The target is putative nitrogen regulatory protein P-II glnB-like protein 1, from bacteria: MKMIQAIVRPEKANDVVLSLEKTGILALTRMDVMGHGRQRGIHVGTIHYAEIAKVFFMIVVENHDMDRAVNAIRIAACTGNPGDGKIFVSSLLESRTIRESGKSVASQKITDHESTPLSGKGV

The starting binder is a 69-residue minibinder: DDDSDEDEEFAFLMMAAAEKLMKQAGKNKEFRKFIIRVFQKVYEQMADNLSPETRKEFEEFMKELMKNQ

Structure prediction before any mutation:
């Protein structure tokens, strides 16, 4: 599983949603965000005037869907100008139940990077 | 030529997003841990592009999120 976090222009947010829907991605979080530098106090005057409104997306996808999802966001959000936004991708940790610790080993067939498992051992 | 300022902007936008998600999480400890983890991963991806002042700001912000169990 991958987490995709994207910042995009507000005027492109609907295009991003439509593009993701065409890729079959329906579970997303979207929120309006405002950039403020004022929390540092001393620098409030100069940095504070640079308030920026964007839309934030948070999307969880299967690993095989990641490239398609990232590309769908990038294409839909792009104007070619500075301020188009940014996409961050993170791997989500998988959890395992301790009482079933051998389960992943069986699914991997252990050491074999050969794509041909010895199914002659019994189908 | 304001690409470095753009990365500064993204840092503050990501902090704003994390703060909103933390408010939505309320007392849900597992969701708060999840938010902290994924935004820490974002920081790790962007840190080299940030000024020392903004890195310090983001790190202090993440520390405050962890205190809000």
């Amino acid at each position: 599983m991958k987490m995709i976090q994207a910042i995009v222009r507000p005027e492109k947010a609907n295009d991003v949603v439509l593009s993701l829907e065409k890729t079959g991605i329906l579970a997303l979080t979207r929120m309006d965000v405002m950039g403020h530098g004022r929390q540092r106090g001393i620098h409030v005057g100069t940095i504070h005037y640079a308030e920026i409104a964007k839309v934030f997306f948070m999307i969880v996808v299967e690993n095989h869907d990641m490239d398609r999802a990232v590309n769908a966001i990038r294409i839909a959000a792009c104007t070619g100008n500075p301020g188009d936004g940014k996409i961050f991708v993170s791997s989500l940790l998988e959890s395992r139940t301790i009482r079933e610790s051998g389960k992943s080993v069986a699914s991997q067939k252990i050491t074999d990077h050969e794509s041909t498992p010895l199914s002659g051992k019994g189908v | 030529d304001d690409d470095s300022d753009e990365d500064e902007e993204f840092a503050f936008l990501m902090m704003a997003a994390a703060e909103k998600l933390m408010k939505q999480a309320g007392k849900n400890k597992e969701f708060r841990k999840f938010i902290i983890r994924v935004f820490q991963k974002v920081y790790e991806q962007m840190a080299d592009n940030l000024s020392p002042e903004t890195r310090k700001e983001f790190e202090e912000f993440m520390k405050e999120l962890m205190k809000n169990q």

The site is a largely hydrophobic face of the target's strands, including Ile7, Met31, Phe56 and Phe88, with Lys86 supplying a positive charge. Two binder helices lie against it. All structures and outcomes here come from computation, and none from experiment. Each candidate is compared with the parent sequence, the best design up to that point.

How does D5E, near the start of the binder's helix 1, affect the design?

Result: Predicted affinity is about the same. Glutamate keeps the negative charge and reaches further, but neither side chain has a steady contact with the target. The parent sequence stays.

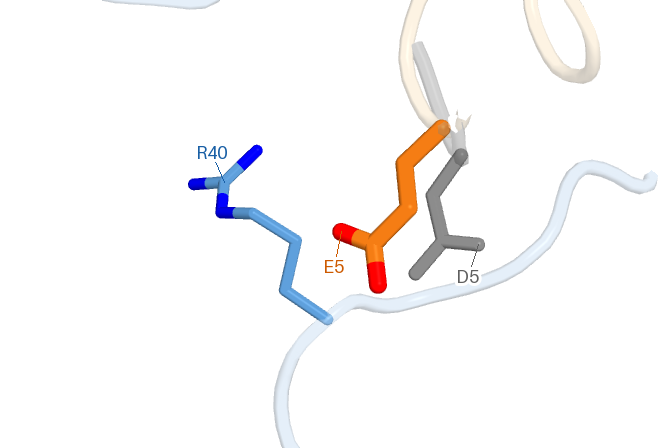
D5E near target Arg40, with the old side chain gray, the new one orange and target residues blue. Here and below, any dashes link polar atoms that lie close in one sampled model; the text counts only contacts that most of the models share.

What does K41Q do in helix 2?

Result: It is predicted to be harmless, with no real gain. Like lysine, glutamine rests against target Ser90 and hydrogen-bonds to the backbone of target Ser91, so the charge seems dispensable. Binder Gln45 loses its hydrogen bond to target Ser90 at no evident cost. Lys41 remains.

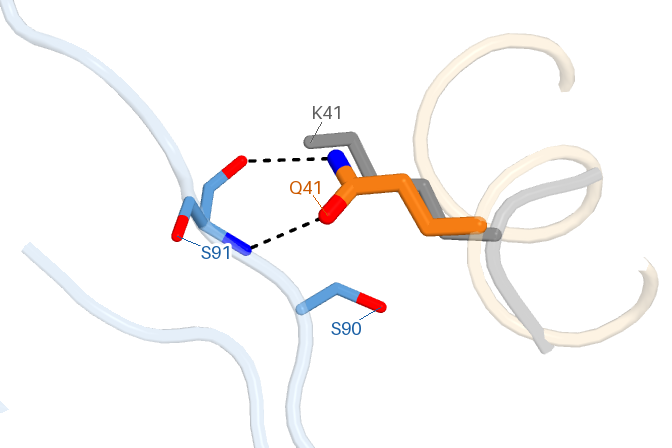
K41Q with target Ser90 and Ser91.

What follows from E19R, a charge reversal in helix 1?

Result: The candidate performs much like the parent sequence in silico. Neither residue steadily touches the target, which probably explains the tolerance. The mutation is not kept.

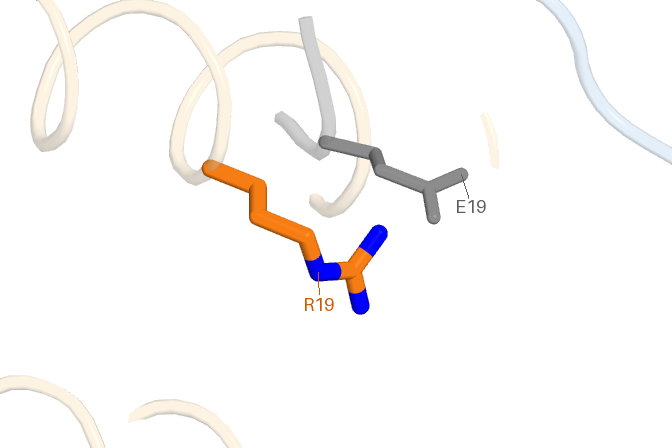
E19R, with no target residue close enough to show.

How does L13I, in helix 1, compare?

Result: It is predicted to strengthen binding. Leucine lies against target Ile7, Val33, Met34, Gly35 and Lys54, while isoleucine sits against target Ile7, Ile52 and Lys54. Elsewhere, binder Glu6 meets target Pro82, and binder Val38 replaces Met14 against target Gln5. Isoleucine is just as large but branches nearer the backbone, so the gain may come from shape and the accompanying repacking. This candidate becomes the parent sequence.

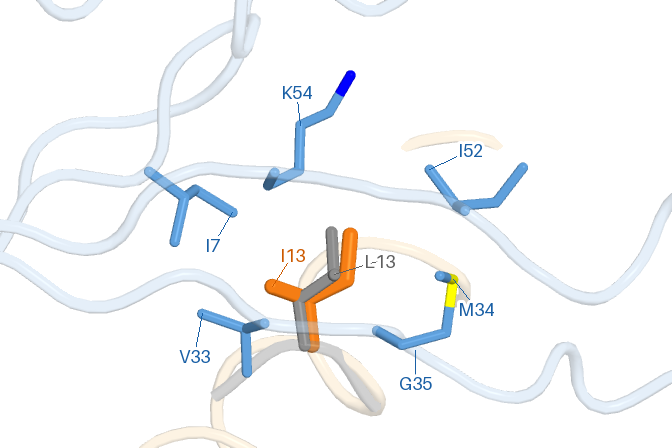
L13I among target Ile7, Val33, Met34, Gly35, Ile52 and Lys54.

What does D5E do in the Ile13 background?

Result: Predicted affinity hardly moves. Binder position 5 still has no lasting partner on the target, and Asp5 stays.

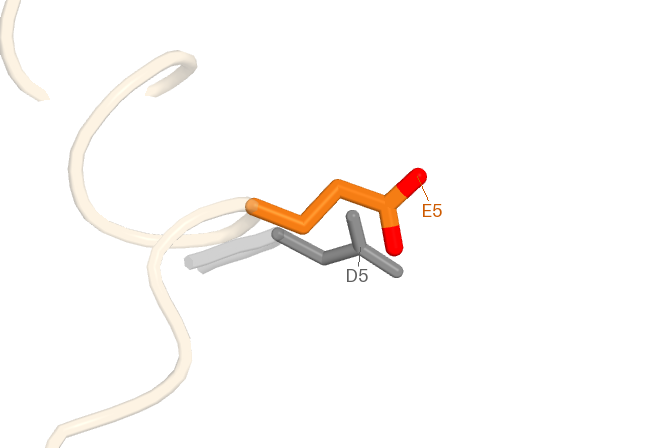
D5E, with no target residue in range.

What is the effect of Q45S, in helix 2?

Result: Predicted affinity decreases. Glutamine lies on target Phe88 and hydrogen-bonds to the backbone of target Val89. Serine only grazes the ring and loses the bond, probably because it is too short. Binder Val38 and Lys41 also lose contact with target Met3 and Ser90, respectively, although binder Met14 regains target Gln5. Gln45 is retained.

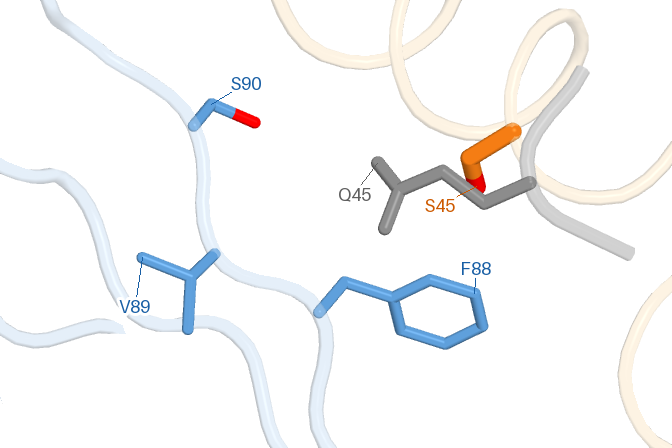
Q45S with target Phe88, Val89 and Ser90.

How does the design respond to F39L, in helix 2?

Result: It is far less likely to bind, by the model. The original phenylalanine rests against target Phe56, whereas the leucine candidate cannot be placed reliably, so its contacts are unknown. A smaller, nonaromatic side chain may fill the space poorly. The mutation is dropped.

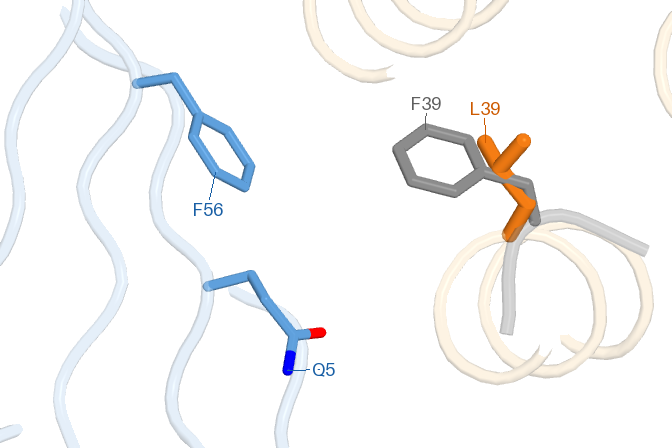
F39L near target Gln5 and Phe56.

What about F39M at the same position?

Result: This candidate underperforms badly in silico and also has no dependable pose. Methionine is hydrophobic and flexible, but lacks a flat ring to set against target Phe56. Together, the two substitutions suggest that hydrophobicity alone is not enough here. Binder Phe39 stays.

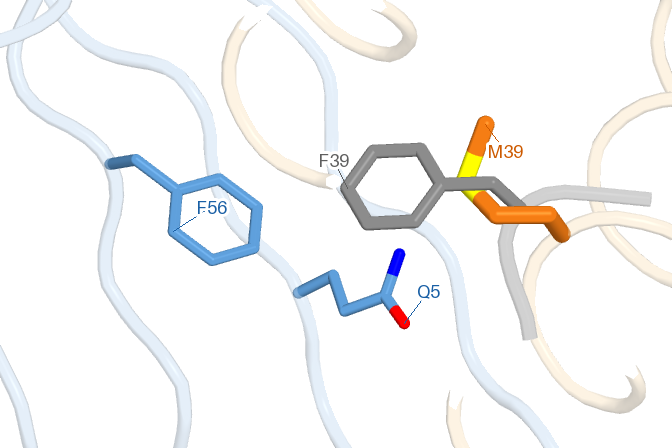
F39M near target Gln5 and Phe56.

What happens with A17L, in helix 1?

Result: It is predicted to be very harmful. Alanine's methyl group fits against target Val33 and Phe56, and with leucine the model finds no convincing arrangement of the complex. Crowding is a plausible cause, since a bulkier group could hold the helix off the strands. Ala17 is kept.

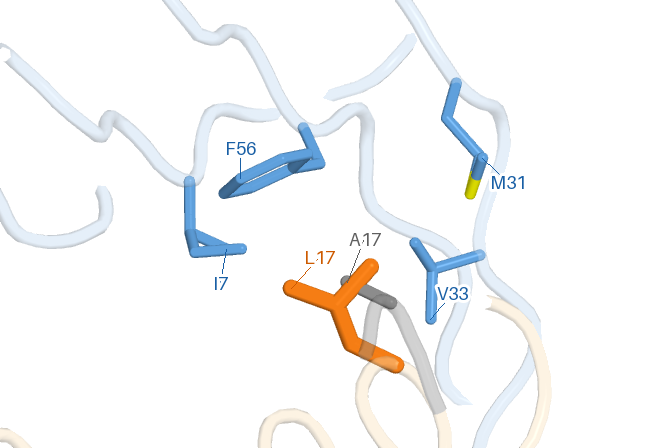
A17L with target Ile7, Met31, Val33 and Phe56.

How does Q45T fare in helix 2?

Result: Predicted affinity falls sharply. Like serine, threonine scarcely reaches target Phe88 and loses glutamine's bond to the target Val89 backbone. Binder Lys41 again leaves target Ser90, and binder Met14 gains target Gln5. Both variants point to a need for length, though the contacts do not explain threonine's larger penalty. The parent sequence stands.

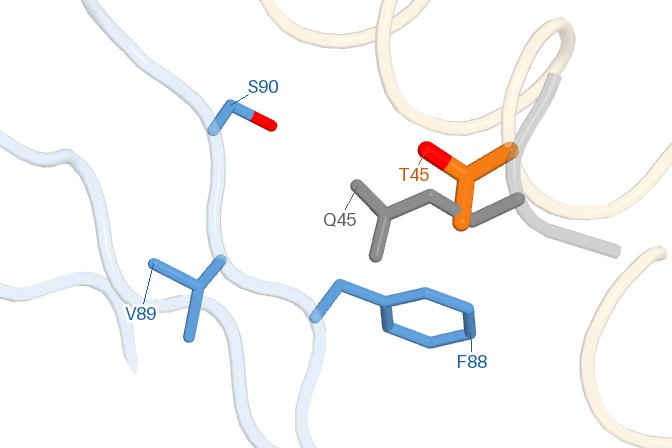
Q45T with target Phe88, Val89 and Ser90.

What does V42Y do in helix 2?

Result: It is predicted to weaken binding greatly. Tyrosine contacts target Phe88 as valine does, but other contacts disappear: binder Met14 with target Phe88, binder Glu6 with target Pro82, and the bond from binder Gln45 to the target Val89 backbone. The large ring probably disturbs its neighbors' packing. Val42 remains.

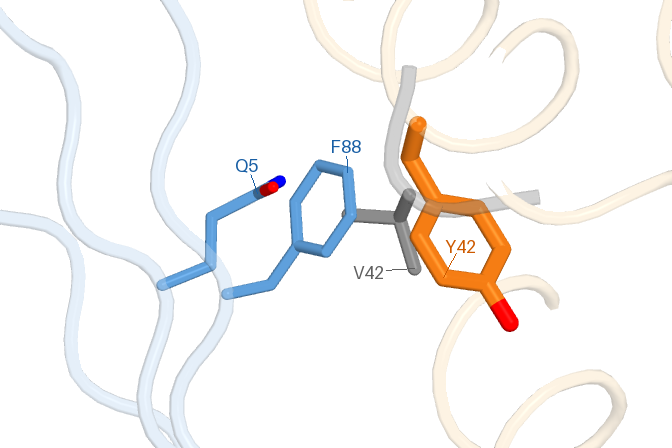
V42Y near target Gln5 and Phe88.

What is the outcome of F10D, in helix 1?

Result: Predicted affinity increases. Phenylalanine lies against target Ile7, Gly85 and Lys86. Aspartate gives up Gly85, keeps the other contacts and forms a salt bridge with target Lys86, already a partner of binder Asp7. That charge pairing seems to outweigh the loss of the ring and of binder Val38's contact with target Met3. The new parent sequence carries L13I+F10D.

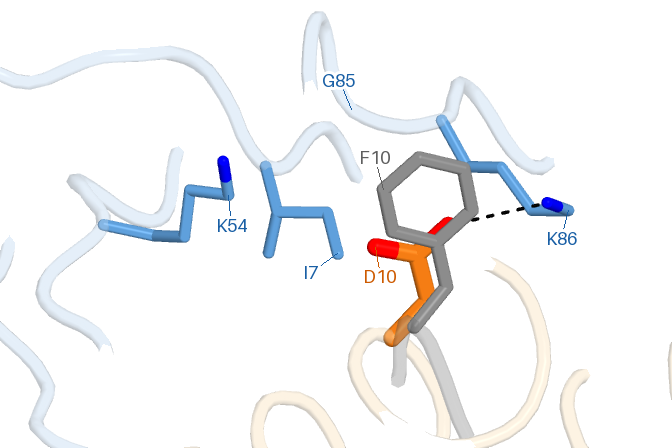
F10D with target Ile7, Lys54, Gly85 and Lys86.

How does K20Y, in helix 1, affect the design?

Result: The candidate is much less likely to bind, by the model. Lysine runs along target Met31 and hydrogen-bonds to the backbone of target Asp32. Tyrosine keeps the packing but loses the bond, suggesting that a rigid ring cannot stand in for a flexible chain with a charged tip. Lys20 stays.

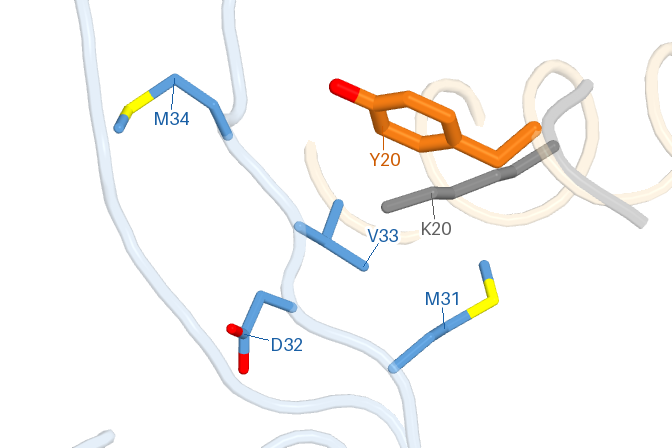
K20Y beside target Met31, Asp32, Val33 and Met34.

What does D5E do with Asp10 and Ile13 both present?

Result: Once more, it is predicted to be harmless but no help. Neither acid holds a contact with the target. Binder Lys41 gains a hydrogen bond to the target Ser91 backbone, without apparent benefit, and the parent sequence is unchanged.

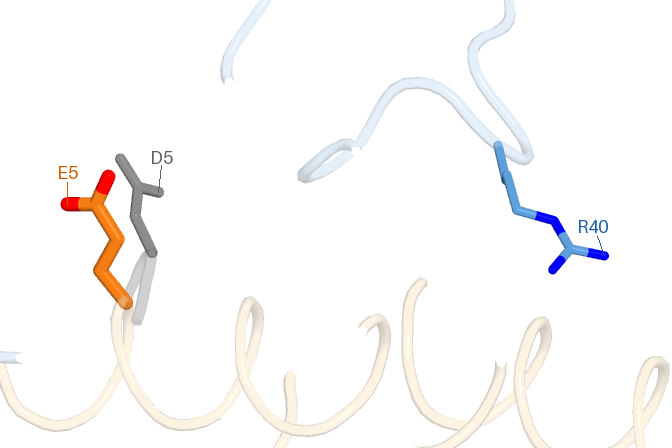
D5E near target Arg40.

How does K23R compare in helix 1?

Result: The two designs are about level in silico. Both side chains are positive, and neither engages the target steadily. Binder Ile13, Val38 and Lys41 pick up contacts with target Val33, Met3 and Ser91, respectively, but added contacts need not mean a better design. The mutation is not carried forward.

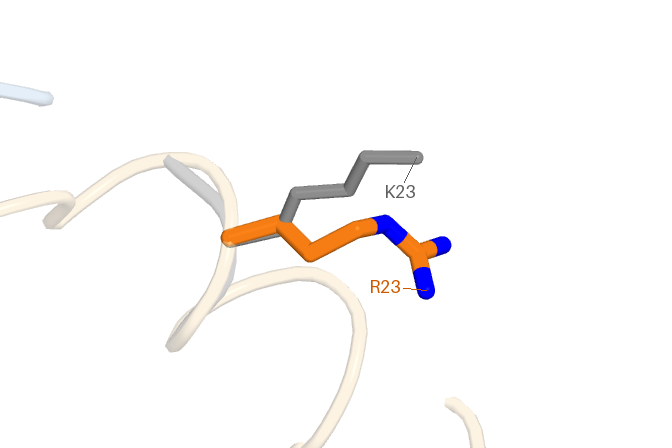
K23R, with no target residue near enough to draw.

What follows from A17G, in helix 1?

Result: Predicted affinity drops steeply. Glycine loses alanine's contact with target Phe56 and only brushes target Met31 and Val33. The pose shifts, with binder Ile13 trading target Gly35 for Val33 and binder Lys41 bonding to the target Ser91 backbone. Removing the methyl may leave a gap and loosen the helix. Given the leucine result, the space seems sized for alanine, which is retained.

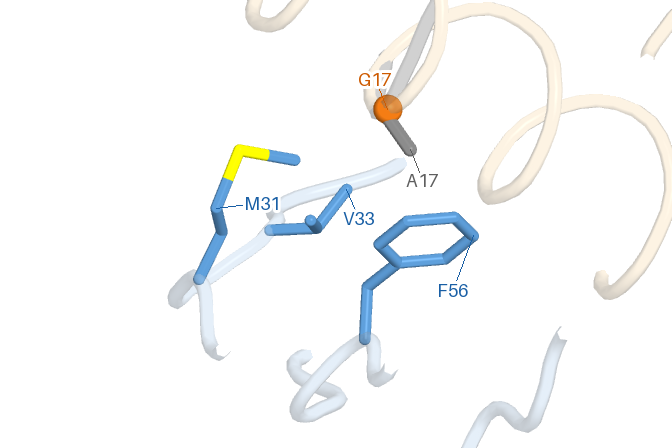
A17G with target Met31, Val33 and Phe56.

What is the effect of E30K, a charge reversal in helix 2?

Result: The model predicts essentially no change in binding. The position has no steady target contact with either charge, so Glu30 is left in place.

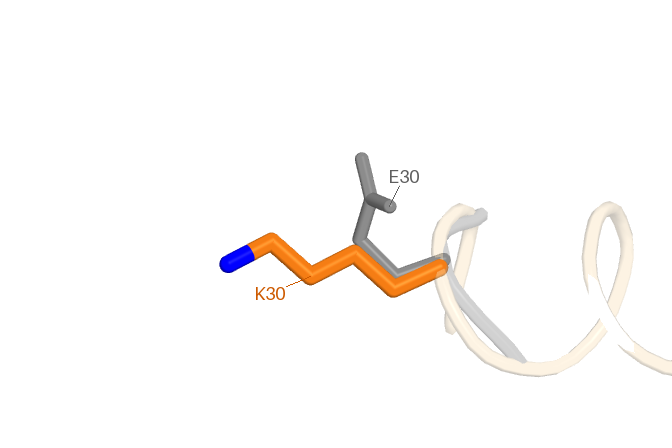
E30K, with no target residue within drawing range.

How does the design respond to D7E, in helix 1?

Result: Predicted affinity holds steady. Glutamate preserves the salt bridge with target Lys86, and binder Val38 regains target Met3. Either acid apparently has enough reach. Binder Asp7 stays.

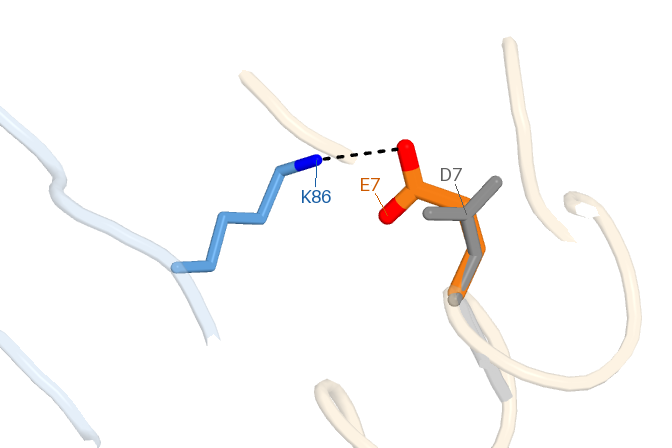
D7E with target Lys86.

What happens with F12Y, in helix 1?

Result: It is predicted to be neither helpful nor harmful. The pose shifts, and the ring keeps its contact with target His36 while exchanging target Arg38 for Gly37. The added hydroxyl shows no new hydrogen bond, and Phe12 is kept.

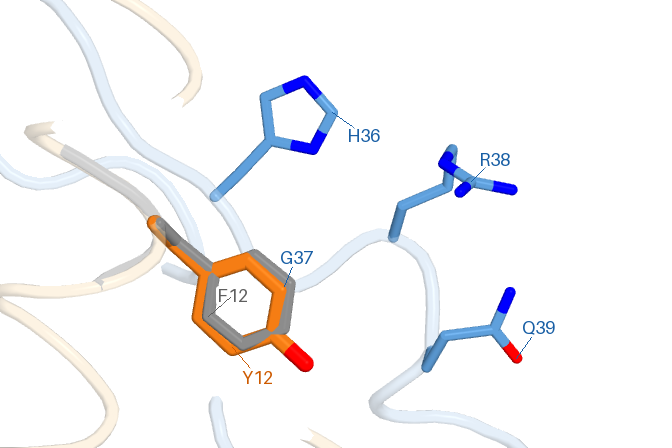
F12Y with target His36, Gly37, Arg38 and Gln39.

The best design overall carries L13I+F10D. It far outperforms the starting binder in silico, and its interface is predicted with confidence.

Its sequence is: DDDSDEDEEDAFIMMAAAEKLMKQAGKNKEFRKFIIRVFQKVYEQMADNLSPETRKEFEEFMKELMKNQ

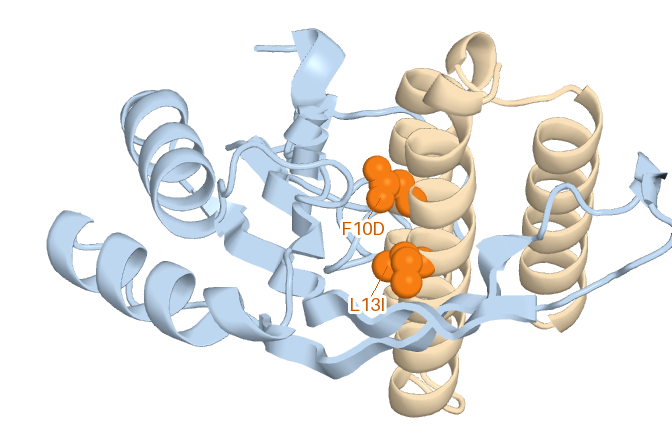
The final complex, with the target pale blue, the binder pale orange and the mutated side chains as orange spheres.

The predictions favor a closely fitted hydrophobic center on the binder: isoleucine at 13 against target Ile7, Ile52 and Lys54, alanine at 17 and phenylalanine at 39 against target Phe56, and a compact valine at 42 against target Phe88. Binder Met14, Leu21, Phe34, Val38 and Met46 extend this surface, though their roles are untested by mutation.

Around that center, the model prefers acids at binder positions 7 and 10 to pair with target Lys86. It also favors long polar side chains, Lys20 and Gln45, that reach the backbone of target Asp32 and Val89. Binder position 12 tolerates phenylalanine or tyrosine, position 41 accepts lysine or glutamine, and the mutations tried at 5, 19, 23 and 30 make little difference. The changes to avoid, by these predictions, are adding bulk at 17 or 42, removing the methyl at 17, losing the ring at 39, putting tyrosine at 20 and shortening the side chain at 45.